# Mutating a minibinder against glycine cleavage system H protein

The target was the glycine cleavage system H protein from Vagococcus.

Target sequence: MTFPKELTYTADHEWIKFSDEGKTALIGITEFAQSQLGDIVYIGLPEVDETVSAEDSIADIESVKSVSDIFTPVSGTVSKINEELEESPELVNSDPYGAWLFEISDITEVQAETLSAAEYEKLVAEEE

Starting binder: GEEEIRRFDEYAKVQLRPLLDLPVAARRAGDRERYRIYKAEIKRLLAFFRPIRERLEEEVERQR

Predicted complex (target, then binder):
Amino acid sequence: MTFPKELTYTADHEWIKFSDEGKTALIGITEFAQSQLGDIVYIGLPEVDETVSAEDSIADIESVKSVSDIFTPVSGTVSKINEELEESPELVNSDPYGAWLFEISDITEVQAETLSAAEYEKLVAEEE
Amino acid sequence: GEEEIRRFDEYAKVQLRPLLDLPVAARRAGDRERYRIYKAEIKRLLAFFRPIRERLEEEVERQR
Repeated sequence: MTFPKELTYTADHEWIKFSDEGKTALIGITEFAQSQLGDIVYIGLPEVDETVSAEDSIADIESVKSVSDIFTPVSGTVSKINEELEESPELVNSDPYGAWLFEISDITEVQAETLSAAEYEKLVAEEE
Repeated sequence: GEEEIRRFDEYAKVQLRPLLDLPVAARRAGDRERYRIYKAEIKRLLAFFRPIRERLEEEVERQR
């Protein structure tokens, strides 16, 4: 199982890839999170231009096995959604770190609790 | 045991397959109302299958 060092993580198993000096971020779910869900068949994405607050539930991922709410770790504006995932949700299973869900821009806040790759790896080991 | 769960998951995915293309088609047509309706239908069908799968998992676990 991999934990890319360039990403920031949350305890809810989201990953964050910051850009533009922290003003923009891509958000996805980790390899661990997709393994717990099983074969993903549905992804509900937010609306572009929607204003969101850190820790809001703004997307969801569903398999025949389970449902996972996806929380934004940052406050800002939804600037992009990954429309490919509506057609091919299984990309989250096969390439979780390439299959970004949504992009938030104009970031005004990052949630208080974030984890480095090492901290997140330790959290996953404790949950197994 | 686990073969029954795998067969159920495949059955569920086959039943879902015709619905999975409908939101894409609605988006391409610019039909936001149908897009919303079809997504809700997919979620409703998943909510129908999930408890059945849970009962199957419980039965398989009891047989270990």

All structures and changes in binding described here were computed, not measured.

## Candidate 1: F8H and K43R

F8H with K43R was predicted to impair binding. Binder F8 had rested against target V64, while K43 had contacted target Y42 and formed salt bridges with D60 and E62. Arginine kept the charge and histidine added polarity, but the complex could not be modelled reliably, leaving the cause open.

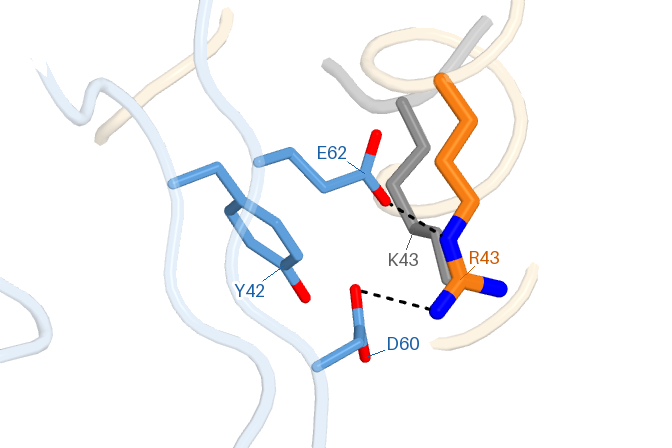
K43R is shown with the old side chain gray, the new one orange, and target Y42, D60 and E62 blue. Each close-up shows one of several predicted models, with close polar atoms joined by dashes; only those that persist from model to model count as bonds in the text.

## Candidate 2: Y35F and R50I

With Y35F and R50I, the binder was predicted to bind worse than the start. Phenylalanine lacked the hydroxyl for Y35's hydrogen bond to target E86. Isoleucine could not reproduce R50's salt bridge to target E62 or its hydrogen bond to the S63 backbone. Either substitution may have mattered; the new placement was uncertain.

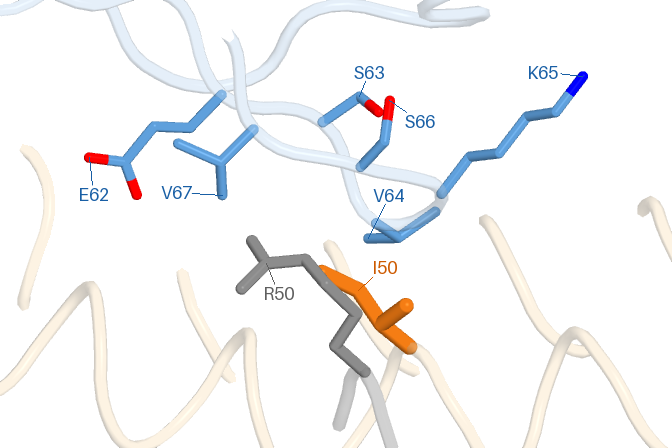
R50I is shown beside target residues E62 through V67.

## Candidate 3: R50A and R53Y

R50A and R53Y were predicted to impair binding greatly. Both arginines, on the binder's second helix, had lain against the target loop around K65. Alanine removed the reach and charge needed to pair with target E62, though no dependable model showed the consequences.

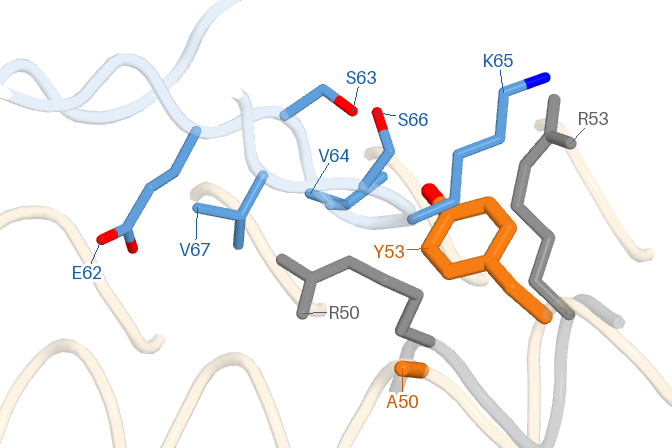
R50A and R53Y appear with target E62 through V67.

## Candidate 4: R50I and R53H

Pairing R50I with R53H gave a candidate predicted to bind far worse. Shorter, largely uncharged side chains replaced the same arginines, perhaps weakening attraction to this acidic target. Their contacts could not be established.

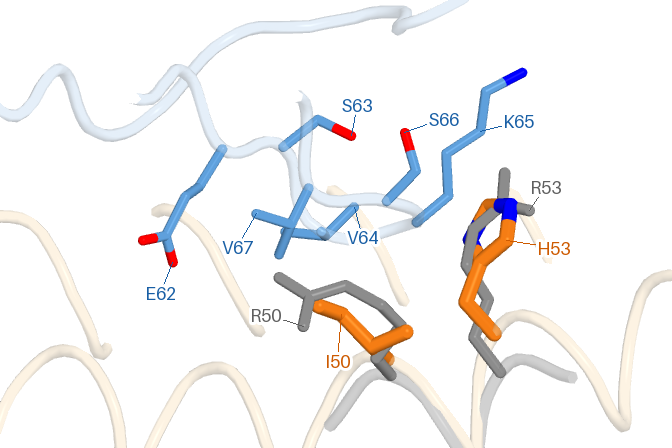
R50I and R53H are drawn with target E62 through V67.

## Candidate 5: R50G and R53E

Far worse binding was also predicted for R50G with R53E. Glycine may have loosened the second helix, and glutamate reversed a charge facing an already acidic protein. Neither inference could be checked against a reliable complex.

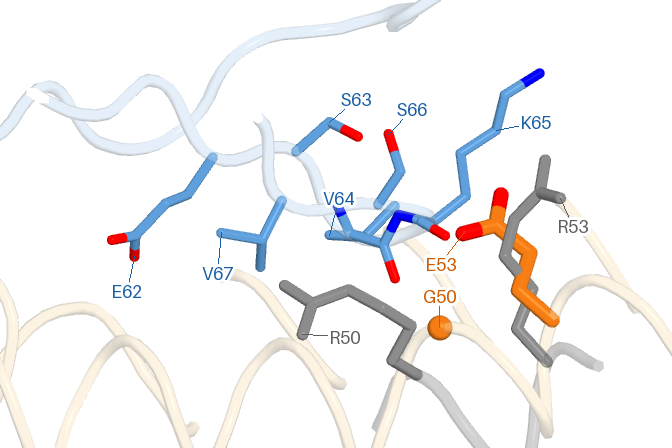
R50G and R53E appear beside target E62 through V67.

## Candidate 6: A12V and K13W

A12V and K13W were predicted to impair binding, so the start remained the running best. On the binder's first helix, A12 had touched target V64, while K13 had met target V41 and paired with D39. Added bulk or the lost salt bridge could have been responsible, but the binder's position was unresolved.

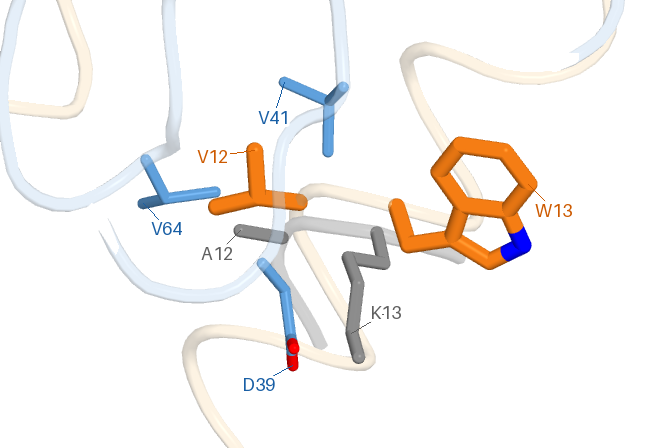
K13W and A12V are shown with target D39, V41 and V64.

## Candidate 7: P23H and R53H

P23H with R53H was predicted to improve binding greatly, and both mutations entered the running best. Binder P23 had made no consistent contact, whereas H23 grazed target Y42 and E86. H53 retained the arginine's contacts with target V64 and K65.

Elsewhere, binder D9 met target V64 and binder R17 hydrogen-bonded to the target's E87 backbone, while the second helix lost some packing. Replacing proline, which disrupts helical hydrogen bonding, may have let the first helix settle better, although neither mutation was tested alone.

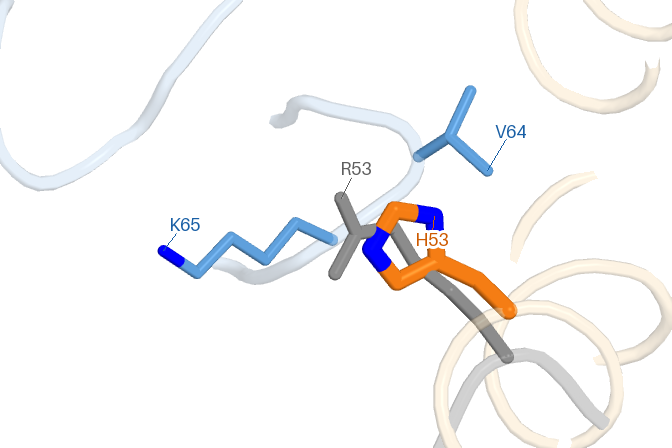
R53H is shown with target V64 and K65.

## Candidate 8: A12G and R27W

The candidate carrying A12G and R27W was predicted to bind far worse than the new running best. Glycine kept little of alanine's contact with target V64. Tryptophan lay against target E83, E86 and E87 but lacked R27's salt bridge to E86. A neutral ring probably suited this acidic patch poorly, and glycine may have destabilized the helix.

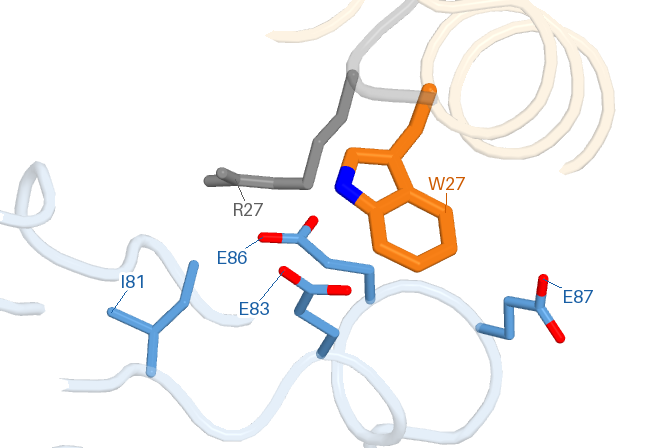
R27W appears with target I81, E83, E86 and E87.

## Candidate 9: L16I and V24A

L16I and V24A were predicted to improve binding and were carried forward. Binder I16 only brushed target V41, where leucine had packed, and A24 kept valine's contact with target E87 but not E86. Binder L20 reached target P89, while binder D21 approached the like-charged target E87. The first helix may have shifted, but these contacts did not clearly explain the gain.

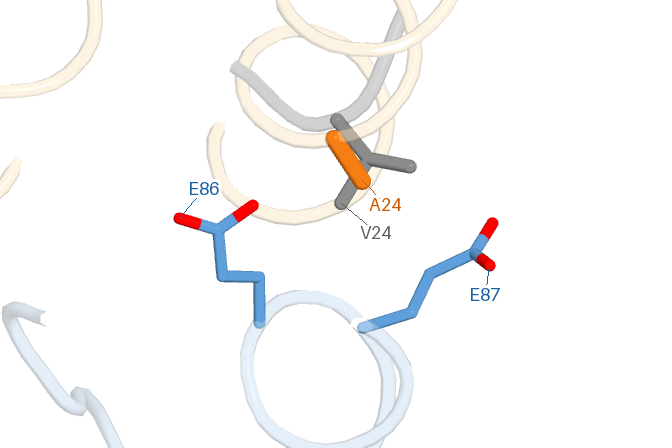
V24A is drawn with target E86 and E87.

## Candidate 10: R28K and K39F

Together, R28K and K39F were predicted to impair binding severely. Binder K28 preserved the salt bridge to target E87, and F39 leaned on target Y42, which lysine had scarcely reached. The contacts did not account for the loss.

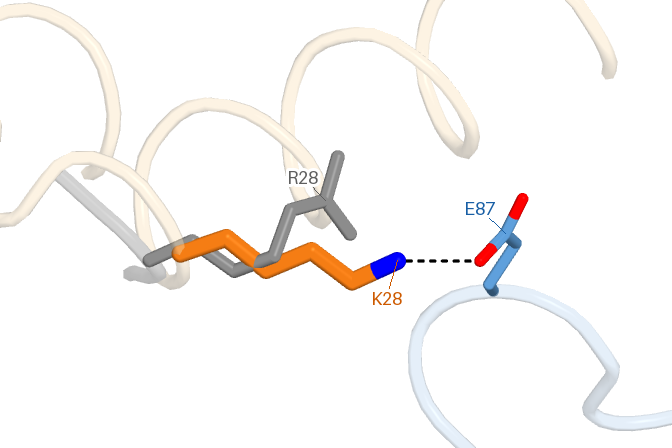
R28K is shown beside target E87.

## Candidate 11: L46V and R50I

L46V with R50I left predicted binding about unchanged, and the running best stood. Valine kept leucine's contact with target E62 but lost V41. Isoleucine stayed against target K65 and S66 without arginine's salt bridge or backbone hydrogen bonds. Those polar contacts therefore seemed dispensable in this background.

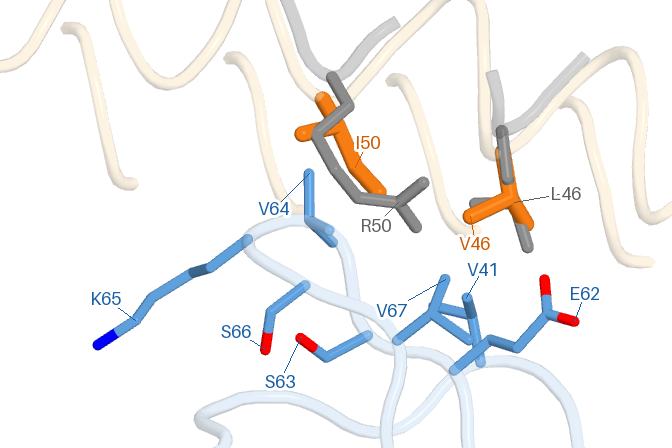
R50I and L46V appear with target V41 and E62 through V67.

## Candidate 12: H23M and R27W

With H23M and R27W, the binder was predicted to bind far worse. Methionine engaged target Y42 more fully than histidine had. Tryptophan remained against target I81 and E83 but lost E86, and binder R32's salt bridge to target E47 also disappeared. As in candidate 8, lost charge pairing was a plausible cause, though never isolated.

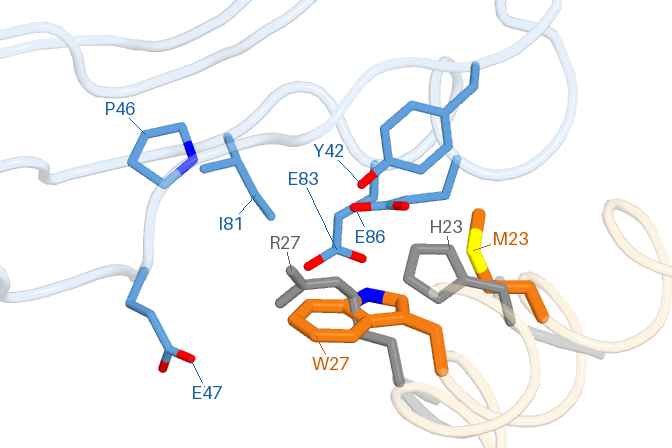
R27W and H23M are shown with target residues including Y42, E47, I81, E83 and E86.

## Candidate 13: R50Y and H53Y

R50Y and H53Y were predicted to impair binding sharply. Binder R50 and H53 had fitted against the target's S63 to S66 loop. Bulky tyrosines may have crowded it, but no trustworthy complex emerged.

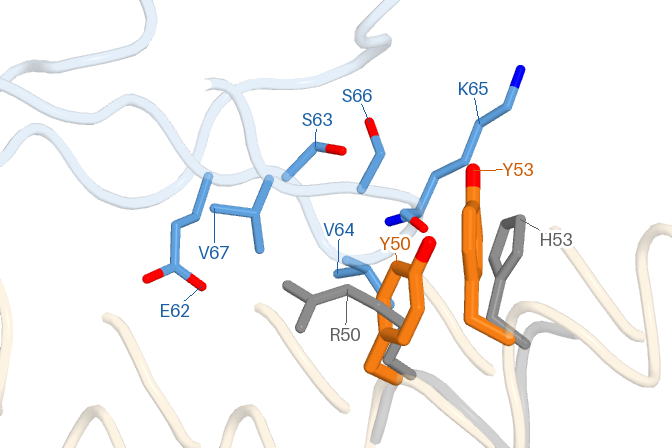
R50Y and H53Y are overlaid on the earlier design's pose, with target E62 through V67.

## Candidate 14: L46M and R50E

The L46M and R50E candidate was predicted to bind much worse. Binder L46 had touched target V41 and E62, and R50 had paired with E62. Methionine stayed hydrophobic, whereas glutamate probably introduced repulsion, although the new geometry was uncertain.

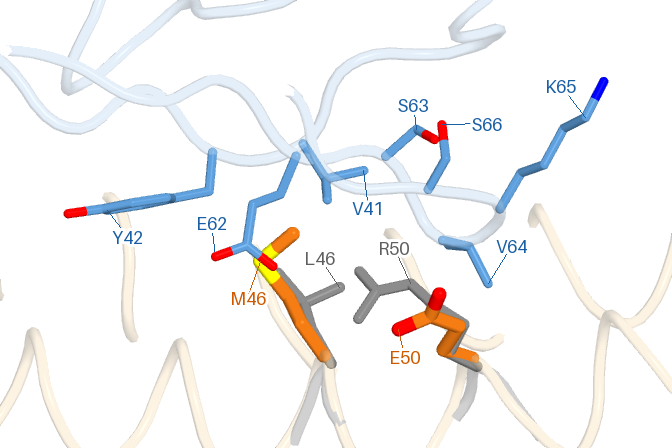
L46M and R50E are placed on the earlier design's pose, with target V41, Y42 and E62 through S66.

## Candidate 15: D21V and H53R

D21V and H53R were predicted to make little difference to binding and were not kept. Valine removed a negative charge near target E87, and arginine contacted target V64 and K65 as histidine had. Binder R27 gained a salt bridge to target E83, while binder Y35 lost target E86. The tolerated reversion hinted that P23H mattered more in candidate 7, unless D21V compensated here.

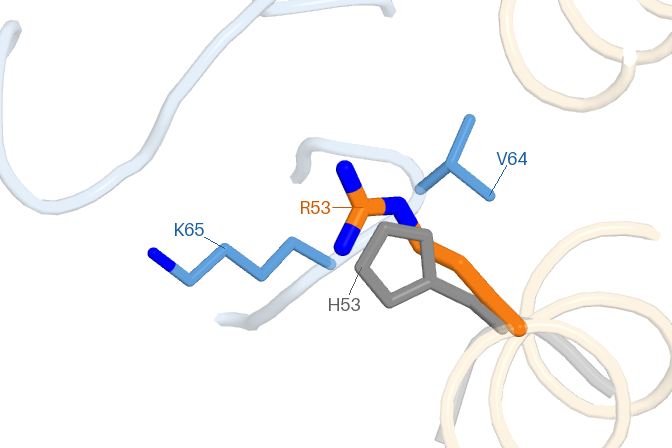
H53R appears with target V64 and K65.

## Candidate 16: R28Q and L46K

R28Q with L46K was predicted to impair binding greatly. Glutamine removed the charge that had paired with target E87, and lysine put a charge where leucine had met the hydrophobic target V41. Either could have hurt; the candidate could not be placed reliably.

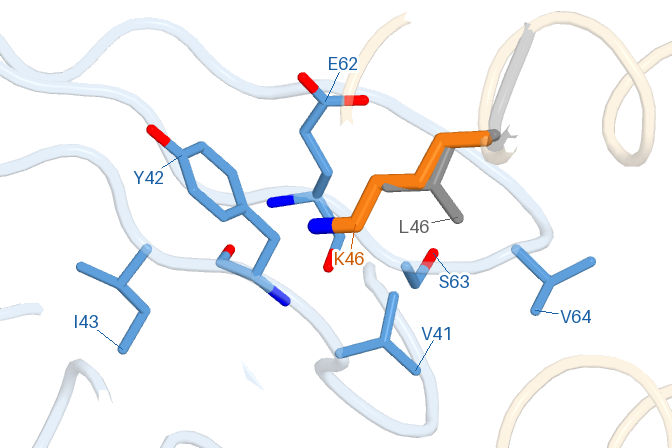
L46K is overlaid on the earlier design's pose, with target V41 through I43 and E62 through V64.

## Candidate 17: D21Y and K43P

With D21Y and K43P, the binder was predicted to bind about as well as the running best, which was retained. Tyrosine skimmed target E87 without aspartate's like charge. Proline kept lysine's contact with target Y42 but lost the salt bridges to D60 and E62. Opposing effects may have cancelled, but the contacts did not explain why a helical proline was tolerated.

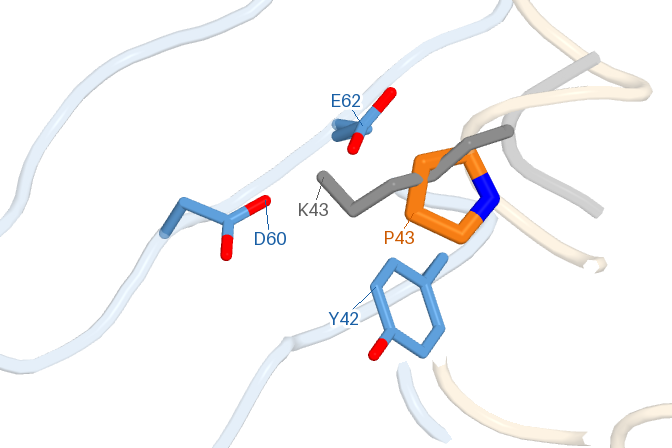
K43P is shown with target Y42, D60 and E62.

## The resulting design

Candidate 9 was the overall best. Carrying L16I, P23H, V24A and R53H, it was predicted to bind far better than the start, with a confidently modelled interface.

Final binder: GEEEIRRFDEYAKVQIRPLLDLHAAARRAGDRERYRIYKAEIKRLLAFFRPIHERLEEEVERQR

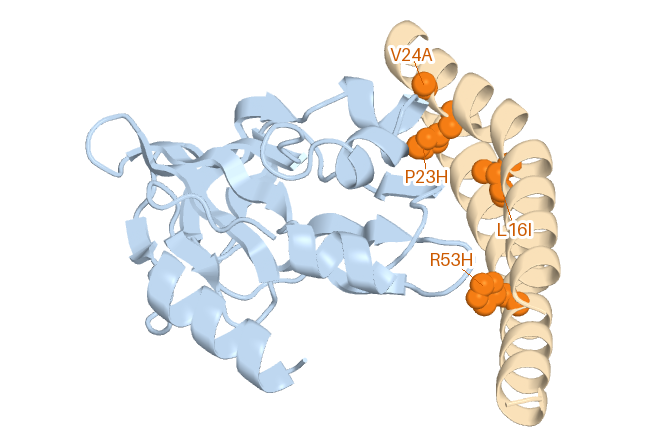
The whole complex shows the target in pale blue, the binder in pale orange and the mutated side chains as orange spheres.

## What this target wants from a binder

The predictions favored positive binder side chains facing target acids: K13 at D39, R27 at E86, R28 at E87 and R32 at E47. Nonpolar binder residues supplied packing, with F8 and A12 against target V64, L20 and I42 against Y42, and L46 against V41. The favored pairs of mutations put histidines at binder positions 23 and 53, then isoleucine at 16 with a small alanine at 24.

Binder K43 and R50 paired with target E62, yet each was replaceable in one combination. The predictions disfavored pairs that included tryptophan at binder position 27, glycine or valine at 12, lysine at 46 or glutamate at 50, and every simultaneous change of 50 and 53. Because mutations always came in pairs, these single-position preferences remained inferences.